# Side-chain edits in a minibinder against allophanate hydrolase

The target is allophanate hydrolase from Gammaproteobacteria.

Target sequence: MVRAIQWKLVHRKIPLGTSQHALPETAAIQAGVTDSLEVVVCGAHLEGLPLNGQLTERGGRLVSKTLSADKYRLYALAGGPPYRPGMVRDEANGRAIEVEVWRLPTAQFGSFVAGIPQPLGMGKVELADGRWVSGFICEGYALGRRRILRGLGGGGLMLIVWRVEVFVCGVSPFS

Starting binder sequence: SPEEEADAALLKETLRQIMAAIQKFMRRAAELKEAGPSPRTKRQMKEAKEQVMEDVWAIVVKAESQ

Co-folded model of the target and the binder:
Amino acid sequence: MVRAIQWKLVHRKIPLGTSQHALPETAAIQAGVTDSLEVVVCGAHLEGLPLNGQLTERGGRLVSKTLSADKYRLYALAGGPPYRPGMVRDEANGRAIEVEVWRLPTAQFGSFVAGIPQPLGMGKVELADGRWVSGFICEGYALGRRRILRGLGGGGLMLIVWRVEVFVCGVSPFS
Amino acid sequence: SPEEEADAALLKETLRQIMAAIQKFMRRAAELKEAGPSPRTKRQMKEAKEQVMEDVWAIVVKAESQ
Repeated sequence: MVRAIQWKLVHRKIPLGTSQHALPETAAIQAGVTDSLEVVVCGAHLEGLPLNGQLTERGGRLVSKTLSADKYRLYALAGGPPYRPGMVRDEANGRAIEVEVWRLPTAQFGSFVAGIPQPLGMGKVELADGRWVSGFICEGYALGRRRILRGLGGGGLMLIVWRVEVFVCGVSPFS
Repeated sequence: SPEEEADAALLKETLRQIMAAIQKFMRRAAELKEAGPSPRTKRQMKEAKEQVMEDVWAIVVKAESQ
């Protein structure tokens, strides 16, 4: 809704002979049709996990908890803390991955992306509904010769890691 | 198939290692709870939570690199 309204406002200054060409699309993007941008997260940025603050401190809002298309695998990357999975597209052996879609103010997106360390980067992730949304991708050099464990879904061992993390975080210390 | 059997064996061993790490954490958490709340035991609980996640992550990275 907000994007549609801003699109109309941008074009109101050219009422006569208003062109419908590609230039207005570029101008609308720069003029704040994108006042906020979506990002797909699947690891340490999930709600309740250690890096979620990087989203919320930037005014990020959870939009939905959903699935990727059934074309992704998720691997544990060496290193940490914080512990980061690597998401990769795998057309032949991929599965749907549990993800969250967050919305960040556009002005905050660049600093968010600048904070992403190698071997991760921002790319496009296909969601189960067919949309492609900015999200974390993993460079191939970080994975080496990773094994596909045929008895697991596309999330692989990461589903177990997340359940452990939720369990551990939920252990009441003393209160 | 031999590959499927190898995958199943690796998965079983990996889950065994993860469960062992969790059990170690649970024993440590119980010890800290018996000692009662203090700045020291609260810090040690945080450290125990961090340690089990480090252990589990290392197990998974190793398993996926086999």

Every structure described here, and every gain, loss or lack of change in binding, is computed rather than measured.

(1) The V61→L, E64→W mutant's predicted affinity for the target decreases. In the starting binder, V61 rests against target A76 and A78, while E64 forms a salt bridge with target R146 and hydrogen-bonds to the A76 backbone. The mutant cannot be placed reliably. Added bulk and lost polar bonding are both plausible causes.

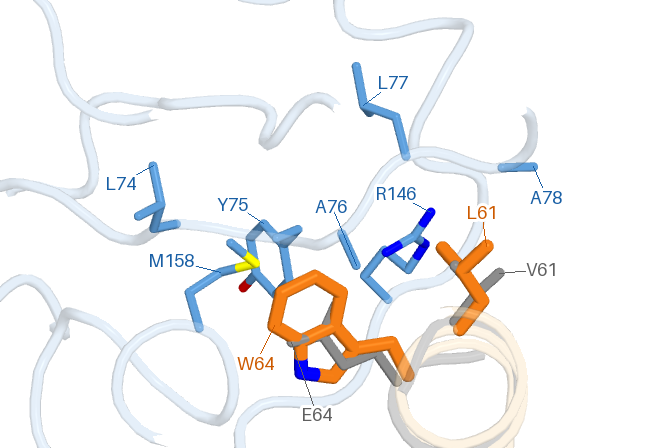
E64→W and V61→L laid onto the starting pose near target Y75, A76, A78 and R146, with old side chains gray, new ones orange and target residues blue. In every panel, a dashed line is a polar contact in that particular model; the discussion ignores those that don't recur across predictions.

(2) If V52→A and E64→I are introduced, the prediction is impaired binding. No dependable pose emerges. Alanine may fall short of target V168, which binder V52 touches, and isoleucine cannot reproduce the glutamate's polar bonds.

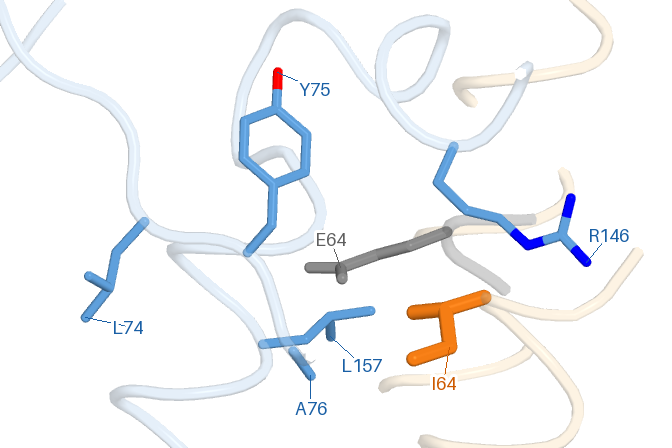
E64→I beside target L74, Y75, A76 and R146.

(3) According to the structural model, F25→Y with P37→M leaves binding essentially unaffected. Tyrosine keeps target V168 but loses V171, and methionine gives up the proline's contact with target F174. The binder shifts, gaining and losing contacts elsewhere in ways that may offset each other. Neither edit is kept.

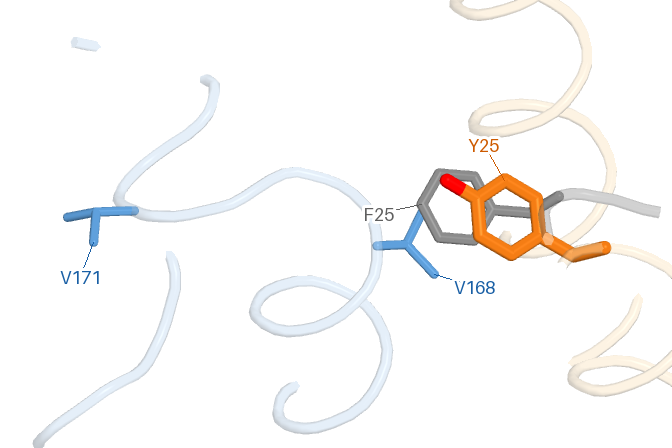
F25→Y beside target V168 and V171.

(4) Applied to this binder, E64→Q is predicted to benefit binding. Glutamine forfeits the salt bridge to target R146, retains the contacts with Y75, A76 and R147, and adds a hydrogen bond to the L74 backbone. An amide can donate hydrogen bonds as well as accept them, which probably suits this target strand better than a carboxylate does. This mutant becomes the parent sequence for further edits.

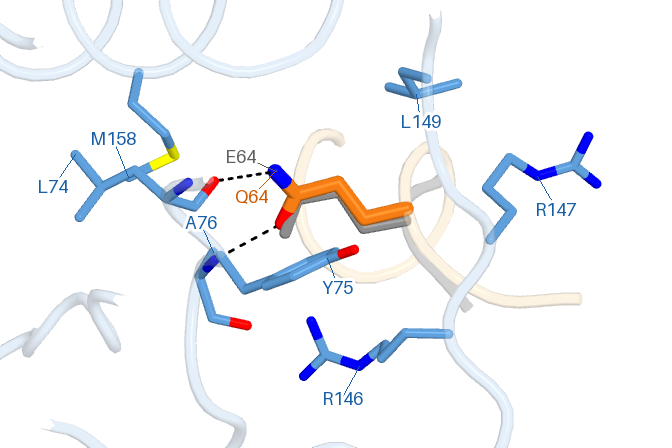
E64→Q among target L74, Y75, A76, R146 and R147.

(5) The computed affinity of the I18→Y, Q64→F mutant falls. Tyrosine packs against target V164, which isoleucine only grazed. In a shifted pose, however, phenylalanine leaves the target's L74–A76 strand for L152, G156, L157 and I160, and binder W57 loses its hydrogen bond to target L77. The new packing apparently fails to repay the lost bonds.

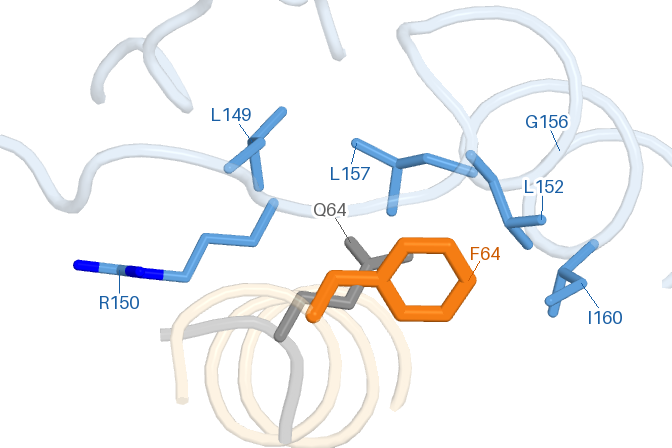
Q64→F, with the parent laid onto the new pose, near target R150, L152, L157 and I160.

(6) With V60→Q and Q64→K, the expected result is severe impairment. The mutant has no trustworthy pose, so any explanation rests on the parent sequence. There, V60 lies against target A76, L157 and V161, a nonpolar patch probably ill suited to glutamine, and Q64 makes backbone bonds that lysine may be unable to match.

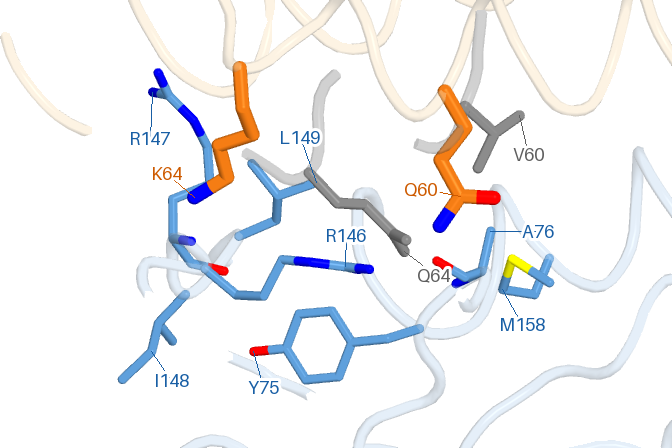
Q64→K and V60→Q laid onto the parent's pose near target Y75, A76, R146 and R147.

(7) In the model, L10→P weakens binding. Leucine lies against target R147, whereas proline hardly reaches it, although binder W57 gains a contact with target L77. Proline lacks a backbone NH and may also disturb the binder's first helix.

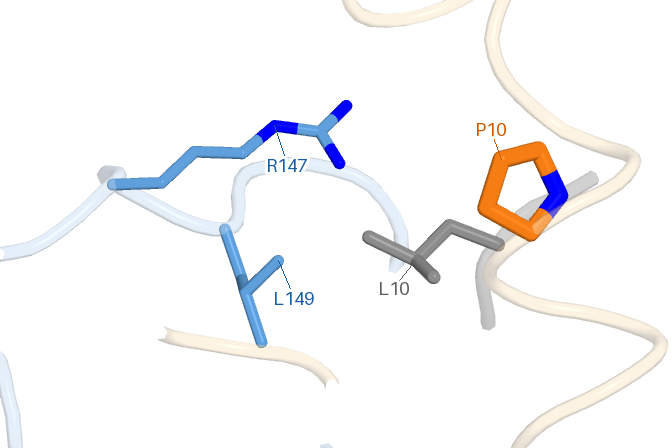
L10→P beside target R147 and L149.

(8) Together, E54→I and Q64→R are predicted to be strongly detrimental. No reliable binding geometry is found. Binder E54 bonds to target Y83 through its backbone, as isoleucine could in principle. Arginine at 64 would bring a long, positive side chain near target R147, making it the likelier cause, though the edits are not separated.

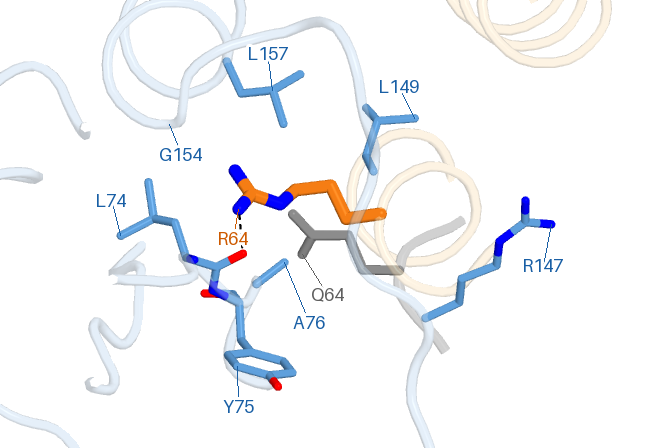
Q64→R among target L74, Y75, A76 and R147.

(9) The W57→Y mutant's predicted affinity decreases. Tryptophan, on the second helix, sits among target A76, Y83, R84, P85, M158 and V161. Tyrosine keeps the hydrogen bond to the target's L77 backbone and adds one to that of R84, but no longer packs against R84 or P85, and binder V60 loses target A76. Filling this pocket seems to matter more than the extra bond.

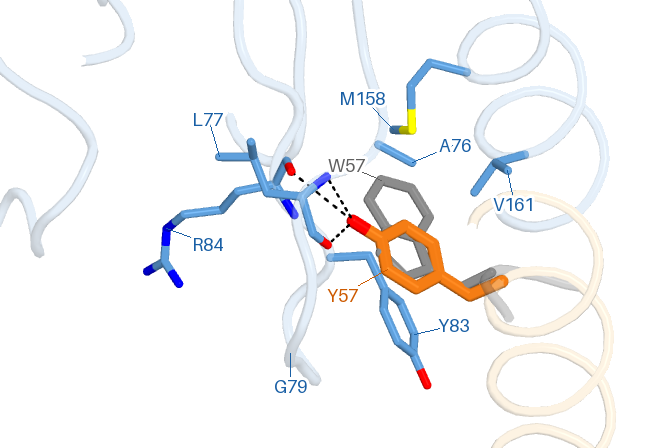
W57→Y among target A76, L77, Y83, R84 and M158.

(10) If W57→I and Q64→I are introduced, the computed verdict is a large loss of binding. The binder cannot be positioned with confidence. Both original side chains hydrogen-bond to the target's backbone, which isoleucine's cannot do, and the smaller residue at 57 probably leaves the pocket underfilled.

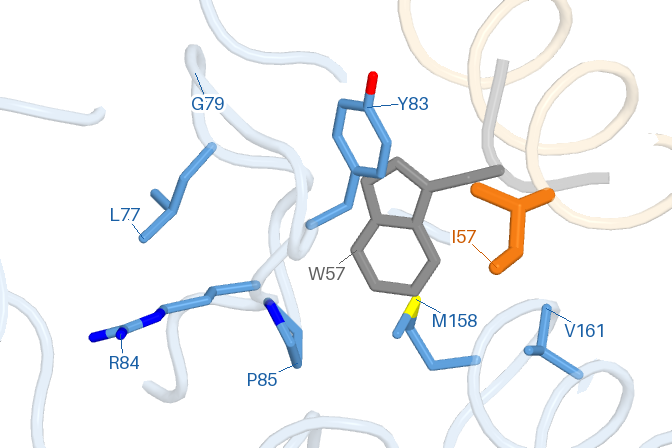
W57→I among target L77, Y83, R84, P85 and M158.

(11) According to the model, L32→V with A63→L increases binding. Binder position 32 only brushes target F174 before and after. Alanine 63 has little contact with the target, whereas leucine packs against L149 and bonds through its backbone to R147. This suggests a source for the gain, although neither edit is tested alone. Both enter the parent sequence.

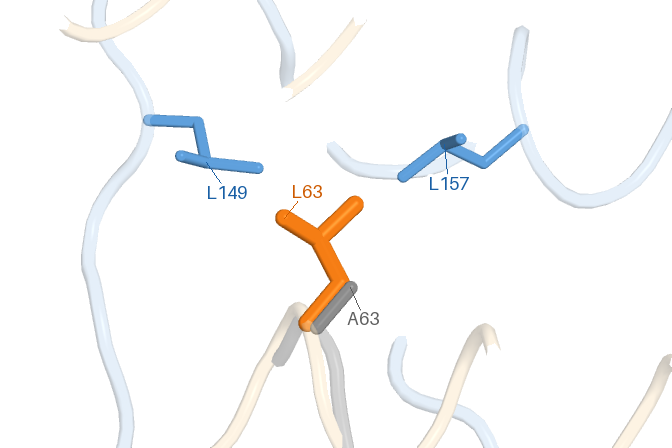
A63→L beside target L149 and L157.

(12) L10→M is predicted to be neutral for binding. Methionine leans on target R147 as leucine does, so another flexible, helix-compatible nonpolar side chain appears to serve. The parent sequence keeps leucine.

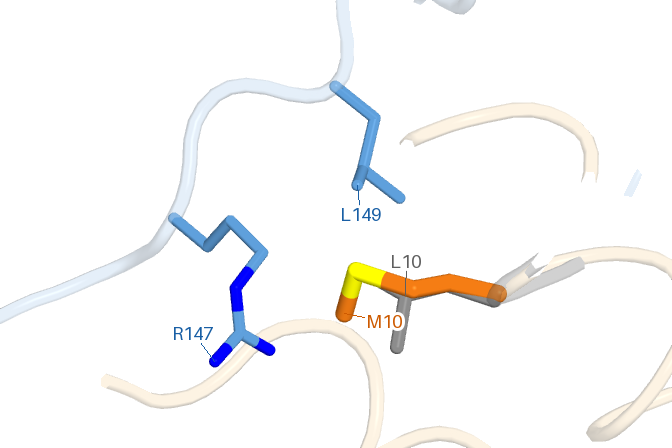
L10→M beside target R147 and L149.

(13) The T41→S, E54→R mutant's modelled affinity is roughly maintained. Serine still touches target F174, and arginine preserves the backbone hydrogen bond to target Y83. The charge reversal is probably tolerated because that bond does not involve the binder's side chain. Neither edit is retained.

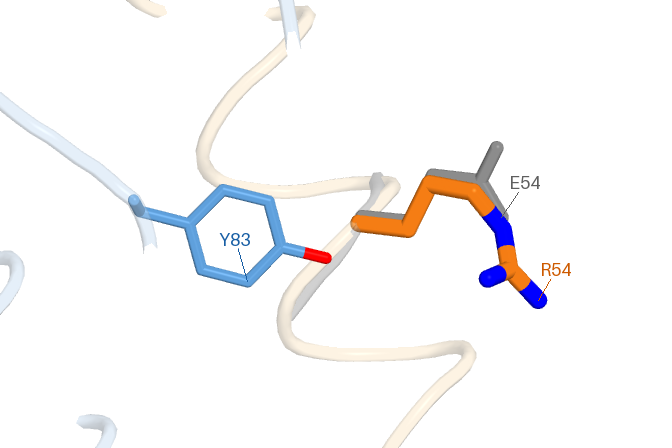
E54→R beside target Y83.

(14) Introducing L10→I and M53→H is expected to impair binding greatly. Isoleucine only skims target R147 and L149. Histidine gains a hydrogen bond to target E165 but loses methionine's packing against V164, and binder E54 and S65 lose their backbone bonds to target Y83 and R147, respectively. Poorer nonpolar fit at either edited site could be responsible.

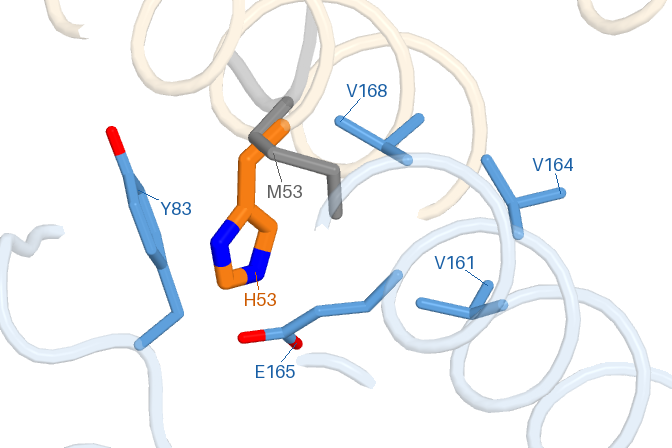
M53→H among target Y83, V164, E165 and V168.

(15) In the model, V52→T with Q66→Y leaves binding about the same. Threonine, similar in shape to valine, still meets target V168, and the terminal tyrosine lies along target R145, R146 and R147 as glutamine did. Added contacts with target C169 and V168 elsewhere bring no clear benefit, and the parent sequence stands.

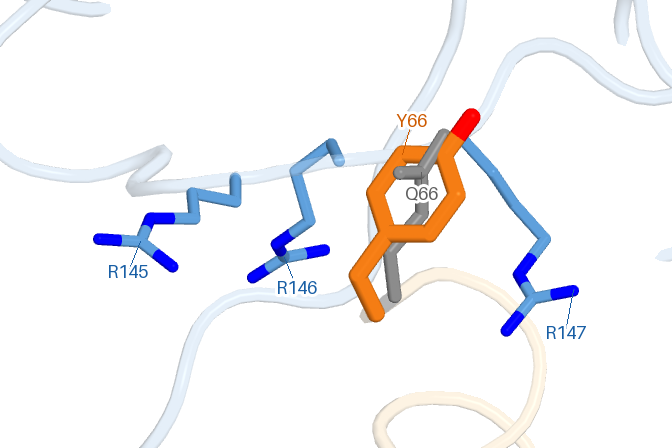
Q66→Y beside target R145, R146 and R147.

(16) Applied together, D7→E and A29→V are predicted to be beneficial. Both enlarge side chains on the first helix. Glutamate keeps the hydrogen bond to the target's R150 backbone and also reaches that of G151, while valine packs against target V171, which alanine scarcely met. Binder Q64 gains a bond to the backbone of target G153. Extra reach at either site may explain the result, and both edits join the parent sequence.

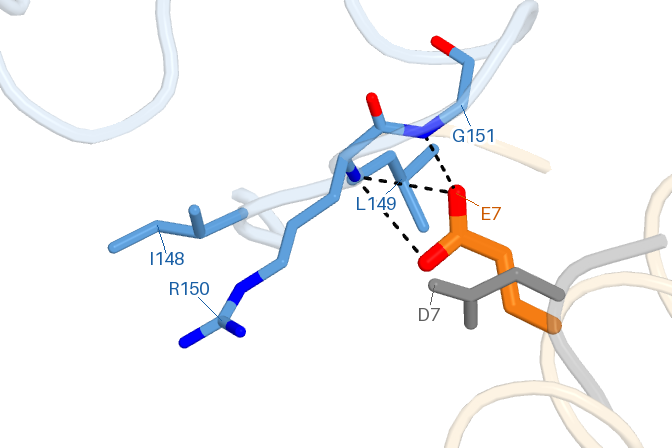
D7→E beside target L149, R150 and G151.

(17) The I22→L mutant's predicted affinity is essentially maintained. Both isomers rest against target V164, suggesting that the position of the branch matters little here. The edit is not carried forward.

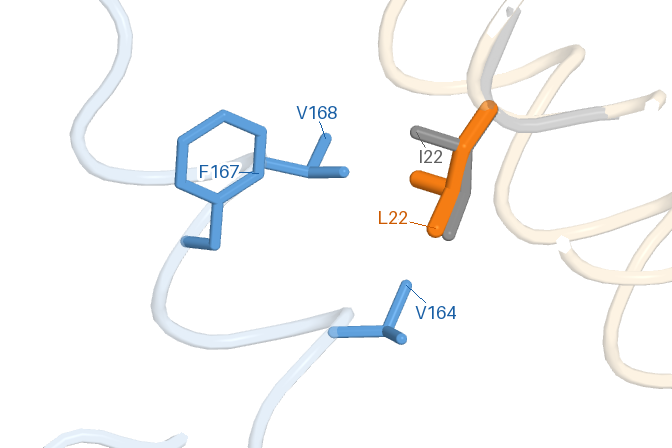
I22→L beside target V164, F167 and V168.

The best design carries D7→E, A29→V, L32→V, A63→L and E64→Q. Its interface is confidently modelled, and it is predicted to bind far better than the starting binder.

Final sequence: SPEEEAEAALLKETLRQIMAAIQKFMRRVAEVKEAGPSPRTKRQMKEAKEQVMEDVWAIVVKLQSQ

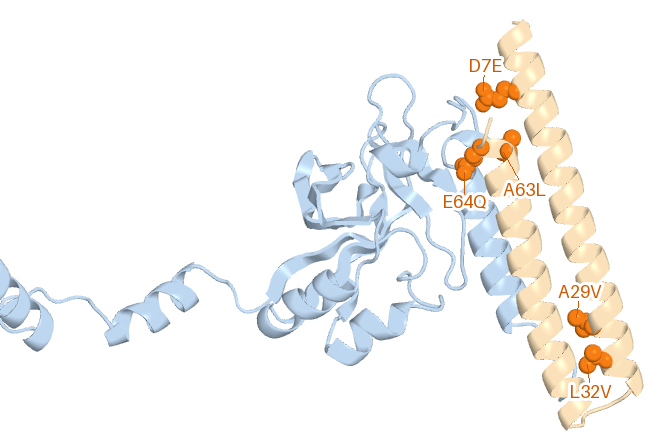
The whole final complex, with the target pale blue, the binder pale orange and the side chains that differ from the start as orange spheres.

The predictions favor a binder anchored by its second helix, with tryptophan at 57 filling the pocket around target Y83, P85 and M158, and glutamine at 64 bonding to the target backbone at L74 and A76. Paired edits, which give less certain evidence, support nonpolar side chains at binder positions 53, 60 and 63, facing target V164, L157 and L149, along with glutamate at 7 and valine at 29. Binder positions 10, 22, 41 and 52 accept certain conservative replacements, and 54 tolerates a charge reversal. The predictions argue against proline at 10 and a smaller side chain at 57 and, again from paired edits, against polar replacements at 53 or 60 and hydrophobic or positively charged ones at 64.